A 78-residue minibinder against a DUF2507 protein

The binder covered a helix and a neighbouring strand on the surface of its target, a DUF2507 domain-containing protein from Bacillaceae. Every structure and binding outcome here was computed, not measured.

Target sequence: MSNQQTETQQEIVESEEINQTDTPQAPTTPYFGYSLLRDVLIPELLSNDTNEISYWAGKRLARKFPLSSIEEISGFFVKAGWGQLTILKTEKYNIEMELTGEVVKRRFTEYPNSSFHLEAGFVAEQVQQLKNRLTETYLTNKEKADKVLFSVQWDKKDIITPETRTERYKK

Starting binder: MILFYIGIKQDGNIYALEIIERRKDYVILRLKVNDKELVKVKAFRGDKKAKLKAFRELRKHAPDDVVERLLDAAFAYA

Folding the sequences together gives this model.
Amino acid sequence: MSNQQTETQQEIVESEEINQTDTPQAPTTPYFGYSLLRDVLIPELLSNDTNEISYWAGKRLARKFPLSSIEEISGFFVKAGWGQLTILKTEKYNIEMELTGEVVKRRFTEYPNSSFHLEAGFVAEQVQQLKNRLTETYLTNKEKADKVLFSVQWDKKDIITPETRTERYKK
Amino acid sequence: MILFYIGIKQDGNIYALEIIERRKDYVILRLKVNDKELVKVKAFRGDKKAKLKAFRELRKHAPDDVVERLLDAAFAYA
Repeated sequence: MSNQQTETQQEIVESEEINQTDTPQAPTTPYFGYSLLRDVLIPELLSNDTNEISYWAGKRLARKFPLSSIEEISGFFVKAGWGQLTILKTEKYNIEMELTGEVVKRRFTEYPNSSFHLEAGFVAEQVQQLKNRLTETYLTNKEKADKVLFSVQWDKKDIITPETRTERYKK
Repeated sequence: MILFYIGIKQDGNIYALEIIERRKDYVILRLKVNDKELVKVKAFRGDKKAKLKAFRELRKHAPDDVVERLLDAAFAYA
């Protein structure tokens, strides 16, 4: 009668390494190749429109890679090489996040005009799909702290019907 | 090198769970609180109890609800 917290837990009897799962290793790429595309080429092509177009592109990217939870966004960020995303605060109509890591630090150091609007748009669209509410992300660069703050906001009034809205726009 | 990261701030602390090593048959999870490493846990692929075993270790250092969210994210990724 001594352990009520573990009523549903199973005793760990297995200490063997026989239970193996083969998982293919993902390929890697040189960081410079990533930086060349992300921090040199894209801003060169988009010039003064980099922030606005990147925000929109981030939303498009999120539609191609839909995620099942806010927490899964963080996993995508690591996989995409965007950095570490931490959930700072979750409220009824907003989520505060911070983006940190070596990639973020290097982008501030090596490319001081770097845009984080792709990441902001990606988060906005993922949260919009999860909440079914019009969602926008407002970002603040904290360059001396090597971080970016995201304020992800929606409200209860802007219910999204993406298929219907998309068709009206196309017309 | 960090292969996965999820961080959650609660009650003034930032709790982070990382995958720092990935092998064919296991991953290494690292729990940090406010950037200090507290514990590493090996989680075997294909062991359906791996999440529960990790929970038992991580709850020693973080609130249960935070640990559940961190592990849900990490195991969905892995």

The binder's first strand lay along the target's strand, while its second helix met the target's helix. Each round altered the incumbent, the best design so far, and was compared with it.

Round 1. p.Leu3Pro + p.Arg69Gln in the binder greatly weakened predicted binding. No reliable pose emerged. Leu3, in the first strand, had only grazed target Val78, but proline can disrupt a strand. On the second helix, neutral glutamine could not reproduce Arg69's salt bridge to target Glu71. Either change could have been responsible.

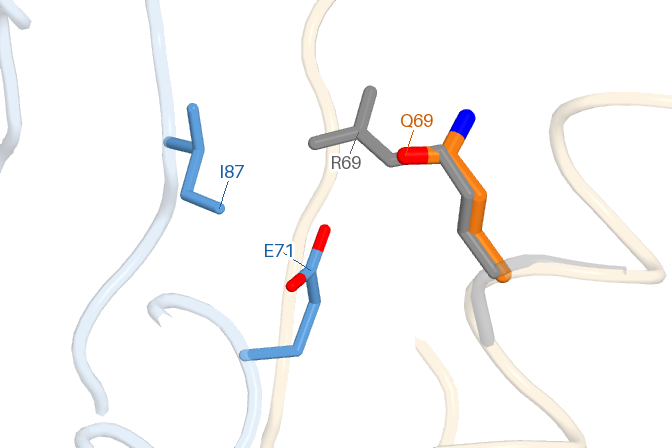
p.Arg69Gln overlaid on the earlier pose near target Glu71 and Ile87, with the old side chain gray, the new one orange and target residues blue. The close-ups each come from a single predicted structure, whose polar contacts are dashed; the description keeps to bonds found in a majority of the models.

Round 2. Following p.Leu3Val + p.Tyr77Leu, the modelled complex was less stable. Valine brushed target Val78 as leucine had. On the second helix, Tyr77 had rested on target Gly75, whereas Leu77 met Glu72 in a shifted pose. A flat ring may cover the exposed surface at a glycine better.

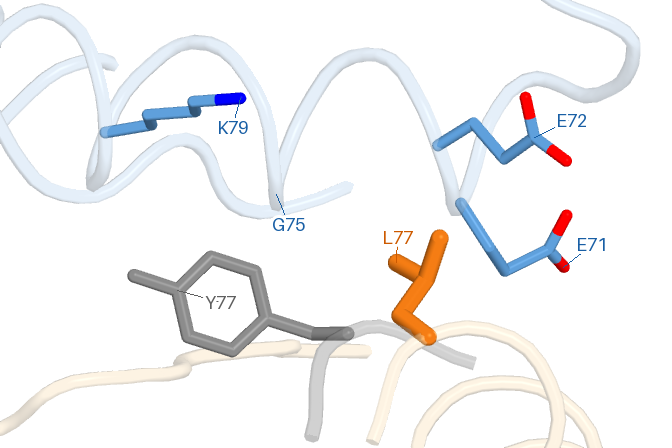
p.Tyr77Leu near target Glu72 and Gly75.

Round 3. Adding p.Ile6Leu + p.Ala76Ser was expected to make binding tighter. In the first strand, Ile6 had packed against target Glu71; leucine, branching farther from the backbone, also reached Ser74 and Ile87. On the second helix, Ser76 turned a glancing contact with target Glu72 into a hydrogen bond. The pose shifted, binder Gly7 gained backbone pairing with target Leu85, and binder Ile14 met target Thr86. Both changes entered the incumbent, their contributions unresolved.

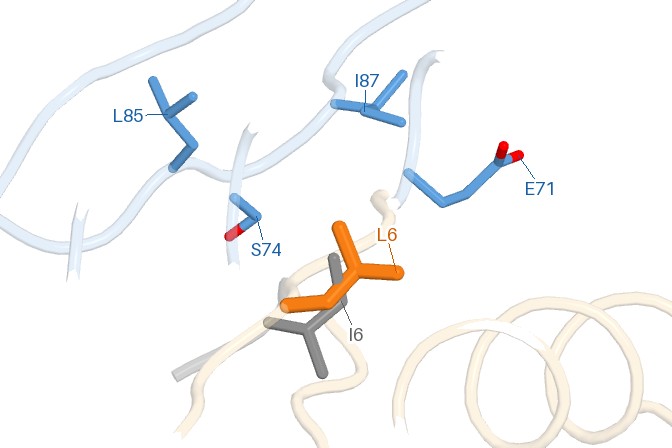
p.Ile6Leu among target Glu71, Ser74 and Ile87.

Round 4. The computed verdict on p.Ile8Leu + p.Tyr77Leu was reduced binding. Leu8, in the first strand, packed against target Ile87, which Ile8 had only skimmed. However, Leu77 again traded target Gly75 for Glu72, the pose moved, and binder Ser76 lost its hydrogen bond. The repeat suggested that tyrosine mattered.

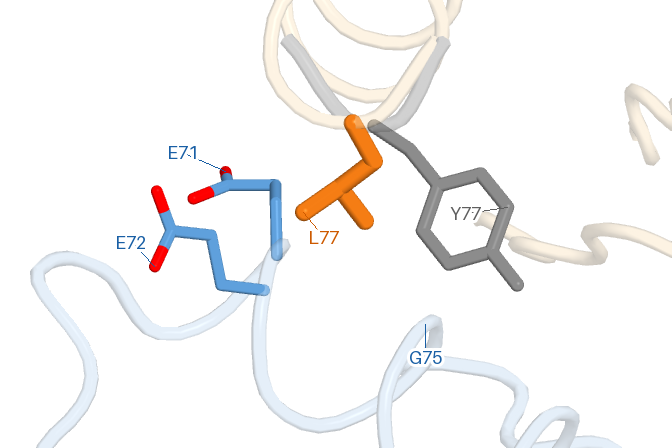
p.Tyr77Leu near target Glu72 and Gly75, with the old binder overlaid on the new pose.

Round 5. Versus the incumbent, the p.Gly7Glu + p.Ala78Met variant was predicted to be much the weaker binder. It had no dependable pose. The terminal Ala78 had made no lasting contact, whereas Gly7 had paired with the backbone of target Leu85 and Ile87. A charged side chain plausibly crowded that junction.

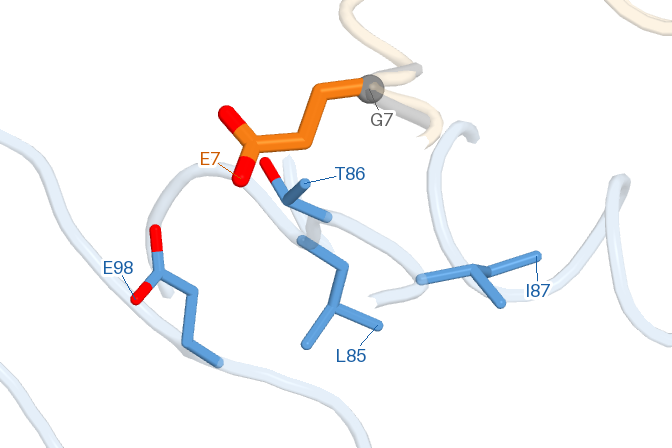
p.Gly7Glu overlaid on the earlier pose beside target Leu85, Thr86 and Ile87.

Round 6. p.Tyr5Lys + p.Gly7Ile sharply weakened modelled binding. The binder could not be placed with confidence. Tyr5, in the first strand, had packed against target Gln84 and Leu85 and hydrogen-bonded to Thr86 and, through a backbone contact, Ser74. Lysine lacked its ring and hydroxyl, while isoleucine added bulk where the strands paired.

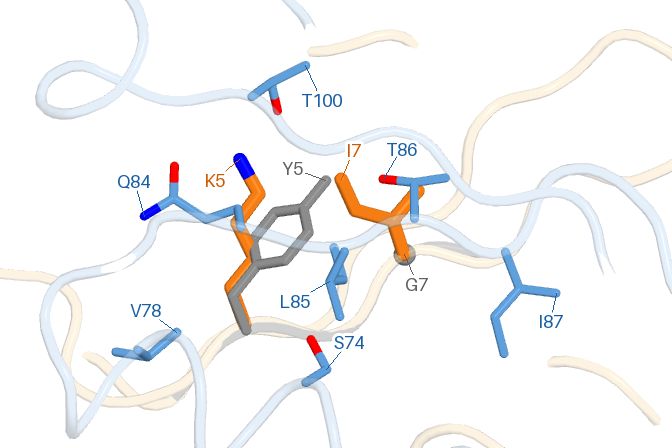
p.Tyr5Lys + p.Gly7Ile overlaid on the earlier pose along target Gln84 to Ile87.

Round 7. Following p.Phe4Met + p.Arg69Val, the predicted complex was far less stable. Phe4, in the first strand, had covered target Gly75; methionine merely grazed Val78. Val69 packed against target Glu71 but offered no salt bridge. In the shifted pose binder Tyr77 also left Gly75, so both aromatic contacts there were gone.

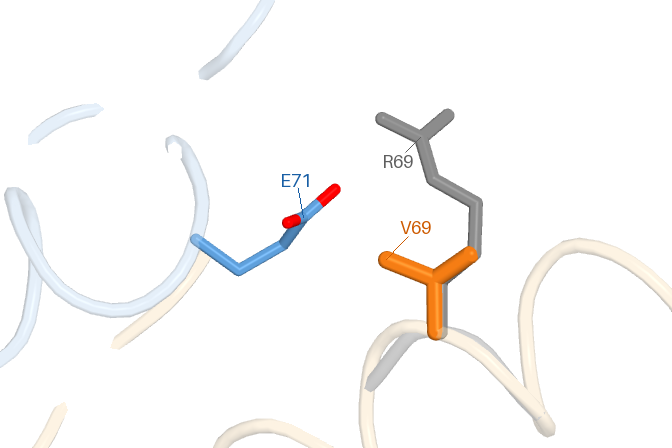
p.Arg69Val beside target Glu71, with the old binder overlaid on the new pose.

Round 8. Adding p.Tyr5Met + p.Ser76Arg was expected to make binding much weaker. No trustworthy pose remained. Methionine could not supply Tyr5's ring or hydroxyl, and long arginine replaced the serine that had bonded to target Glu72. The complementary charge did not rescue the pair.

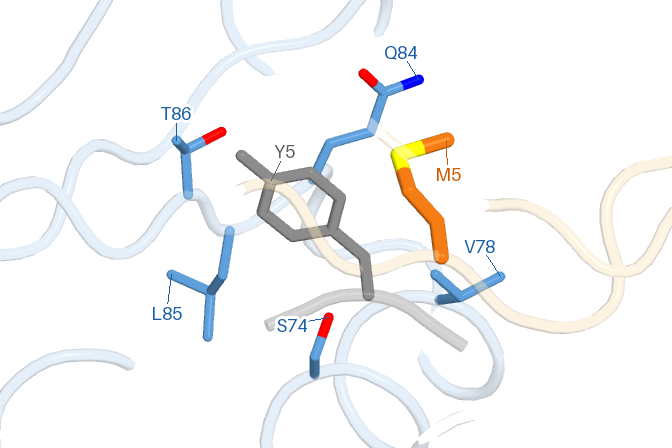
p.Tyr5Met near target Gln84, Leu85 and Thr86.

Round 9. The predicted verdict on p.Ile8Met + p.Arg23Asn was reduced binding. Met8 skimmed target Thr86 and Ile87 as before. In the second strand, position 23 exchanged a faint contact with target Thr23 for faint ones with Gln20 and Asp22. These contacts explained little, although binder Ser76 lost its bond to target Glu72.

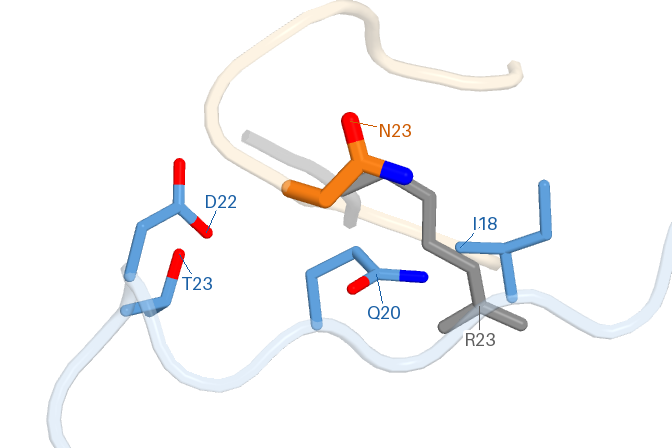
p.Arg23Asn near target Gln20, Asp22 and Thr23, with the old binder overlaid on the new pose.

Round 10. Against the incumbent, p.Lys9Ala + p.Ile14Val probably gave a far weaker binder. Its placement was uncertain. Lys9 had paired with the backbone of target Ile87 and packed against Leu88, while Ile14, in the second strand, had leaned on target Thr86. Shortening both may have removed packing that supported the strand pairing.

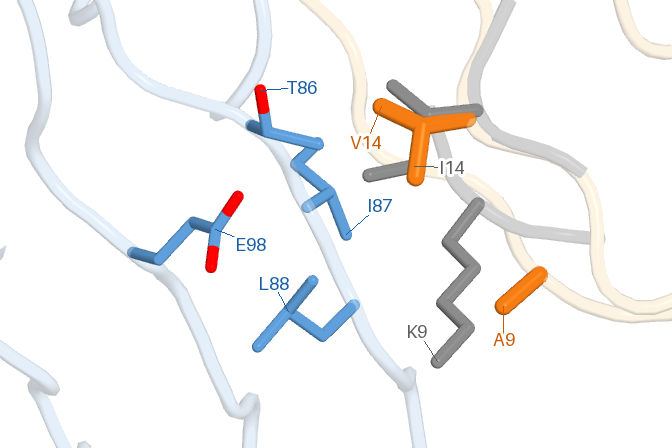
p.Lys9Ala + p.Ile14Val overlaid on the earlier pose near target Thr86, Ile87 and Leu88.

Round 11. p.Ile2Leu + p.Leu6Glu severely weakened computed binding. No convincing pose was found. Ile2, in the opening loop, had scarcely reached target Val78. The likelier cause was Glu6, which put a negative charge where leucine had nestled against target Ile87, Ser74 and the acidic Glu71.

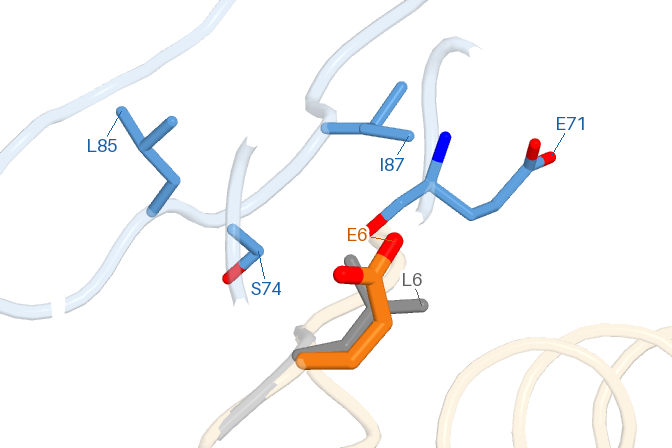
p.Leu6Glu overlaid on the earlier pose among target Glu71, Ser74 and Ile87.

Round 12. Following p.Ile2Val + p.Ser76Phe, the modelled complex was more stable. Val2 only brushed target Val78 and Gln84. Phe76 replaced the hydrogen bond to target Glu72 with packing. Binder Tyr77 gained packing and a backbone hydrogen bond at that same glutamate, and binder Arg69 added packing on target Glu71, although binder Ile14 left target Thr86. Broader coverage of the helix plausibly outweighed the losses. Both changes were carried forward.

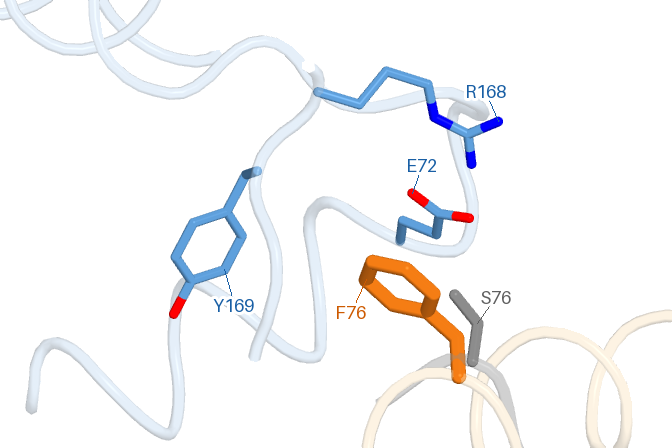
p.Ser76Phe near target Glu72, Arg168 and Tyr169, with the old binder overlaid on the new pose.

Round 13. Adding p.Gly7Val + p.Arg45Glu was predicted to make binding far weaker. The pose became unreliable. Arg45, in a binder loop, had no persistent target contact. Suspicion fell on position 7, where acidic and hydrophobic replacements had now all accompanied large losses, suggesting a lack of room.

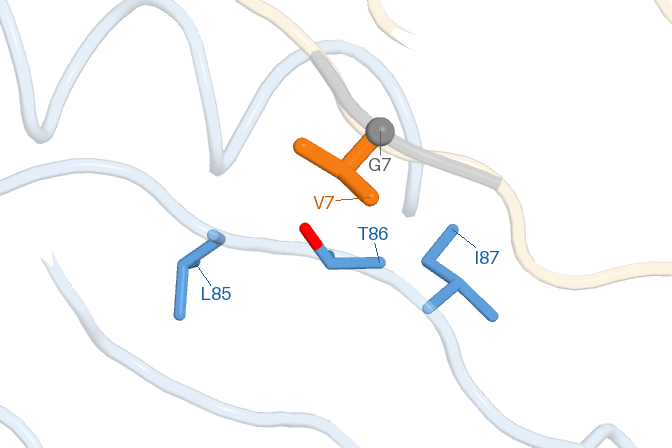
p.Gly7Val overlaid on the earlier pose beside target Leu85, Thr86 and Ile87.

Round 14. The computed verdict on p.Arg23Gly + p.Arg45Tyr was essentially unchanged binding, and the incumbent stayed. The pose shifted, and target Asp22 lost both its packing with binder Arg23 and its backbone hydrogen bond with binder Lys24. Position 45 still made no steady contact. The grip on this target loop appeared dispensable.

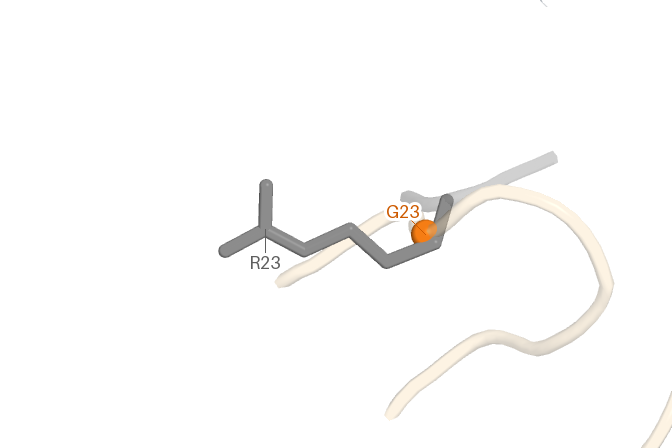
p.Arg23Gly, with the old binder overlaid on the new pose and no target residue close enough to draw.

Round 15. Versus the incumbent, p.Arg69Leu + p.Phe76Arg was expected to bind much more weakly. Leu69 lost both the salt bridge and the packing with target Glu71. Arg76 hydrogen-bonded to target Ser69 instead of covering Glu72. The pose moved, and binder Tyr77 lost its hold on target Glu72 and Phe76. Restored packing between binder Ile14 and target Thr86 did not compensate.

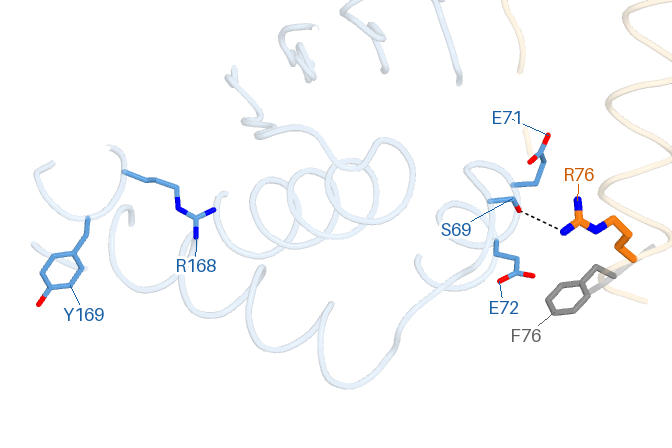
p.Phe76Arg near target Ser69, Glu71 and Glu72.

Round 16. p.Leu3Val + p.Arg45Gln left predicted binding about as it was, and neither was kept. Position 3 still grazed target Val78, position 45 stayed out of contact, and binder Lys24 lost its bond to target Asp22. This tolerance of valine pointed to p.Tyr77Leu as the likelier liability in round 2.

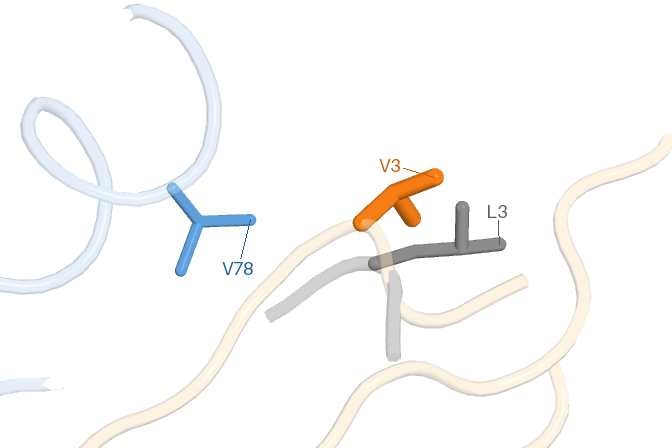
p.Leu3Val beside target Val78.

Round 17. Following p.Leu3Ala + p.Phe44Ser, the modelled complex was about equally stable, so the incumbent remained. Even alanine kept the faint contact with target Val78. Position 44, in the fourth strand, had no steady target contact with either side chain. A shifted pose brought binder Leu6 against target Ile87 without evident benefit.

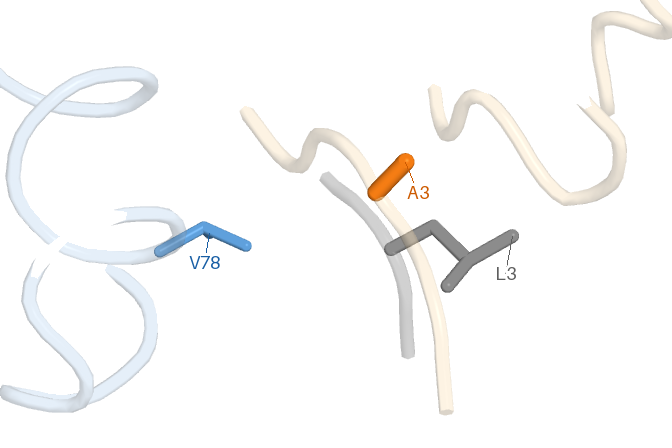
p.Leu3Ala beside target Val78.

Round 18. Adding p.Arg23Tyr + p.Phe76Asn was predicted to make binding weaker. Tyr23 packed against target Gln20 and Thr21 instead of Asp22, while the smaller, polar Asn76 hardly reached target Glu72. As the pose shifted, binder Arg69 lost packing on target Glu71, binder Tyr77 its bond to Glu72, and binder Lys24 its bond to Asp22. Since the loop contacts had seemed dispensable, losing the ring at 76 probably mattered more.

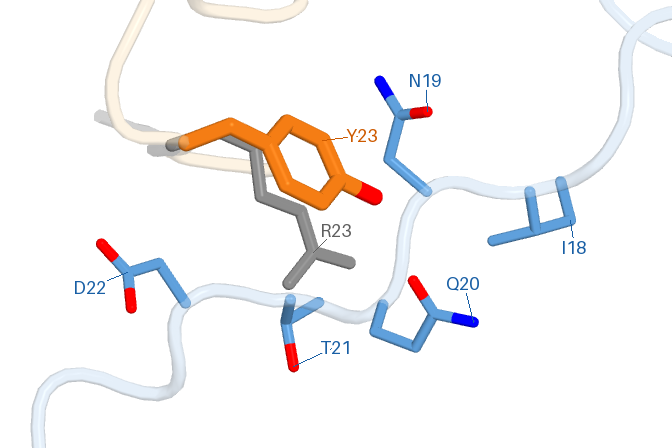
p.Arg23Tyr near target Gln20, Thr21 and Asp22, with the old binder overlaid on the new pose.

The best design came from round 12 and carried p.Ile2Val + p.Ile6Leu + p.Ser76Phe, the last at a position that began as alanine. It had a confidently modelled interface and far better predicted binding than the start.

Final binder: MVLFYLGIKQDGNIYALEIIERRKDYVILRLKVNDKELVKVKAFRGDKKAKLKAFRELRKHAPDDVVERLLDAAFFYA

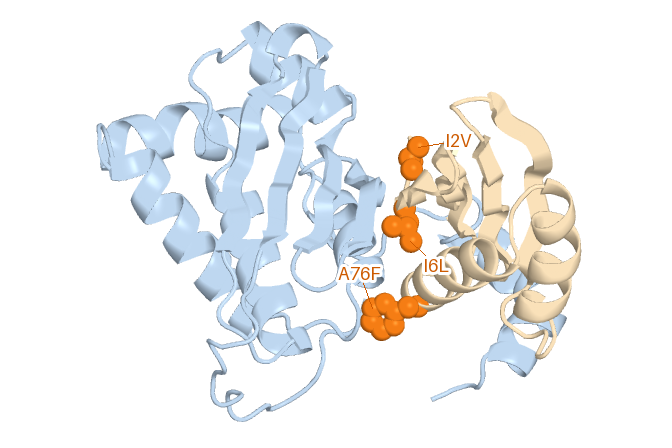
The final complex, with the target pale blue, the binder pale orange and side chains differing from the start as orange spheres.

Although changes were only tested in pairs, the predictions favored two adjoining sets of contacts. Along target Gln84 to Leu88, they favored a paired binder strand with tyrosine at 5, glycine at 7 and a long side chain such as Lys9 reaching target Leu88. On the target helix, they favored hydrophobic Leu6 against target Glu71 and Ser74, positively charged Arg69 bridging to Glu71, and aromatic Phe4, Phe76 and Tyr77 covering target Glu72 and Gly75.

Binder positions 3, 23, 44 and 45 tolerated some substitutions. The predictions argued against proline in the first strand, added bulk at 7, an acid at 6, an uncharged residue at 69, and giving up the rings at 4, 5, 76 or 77.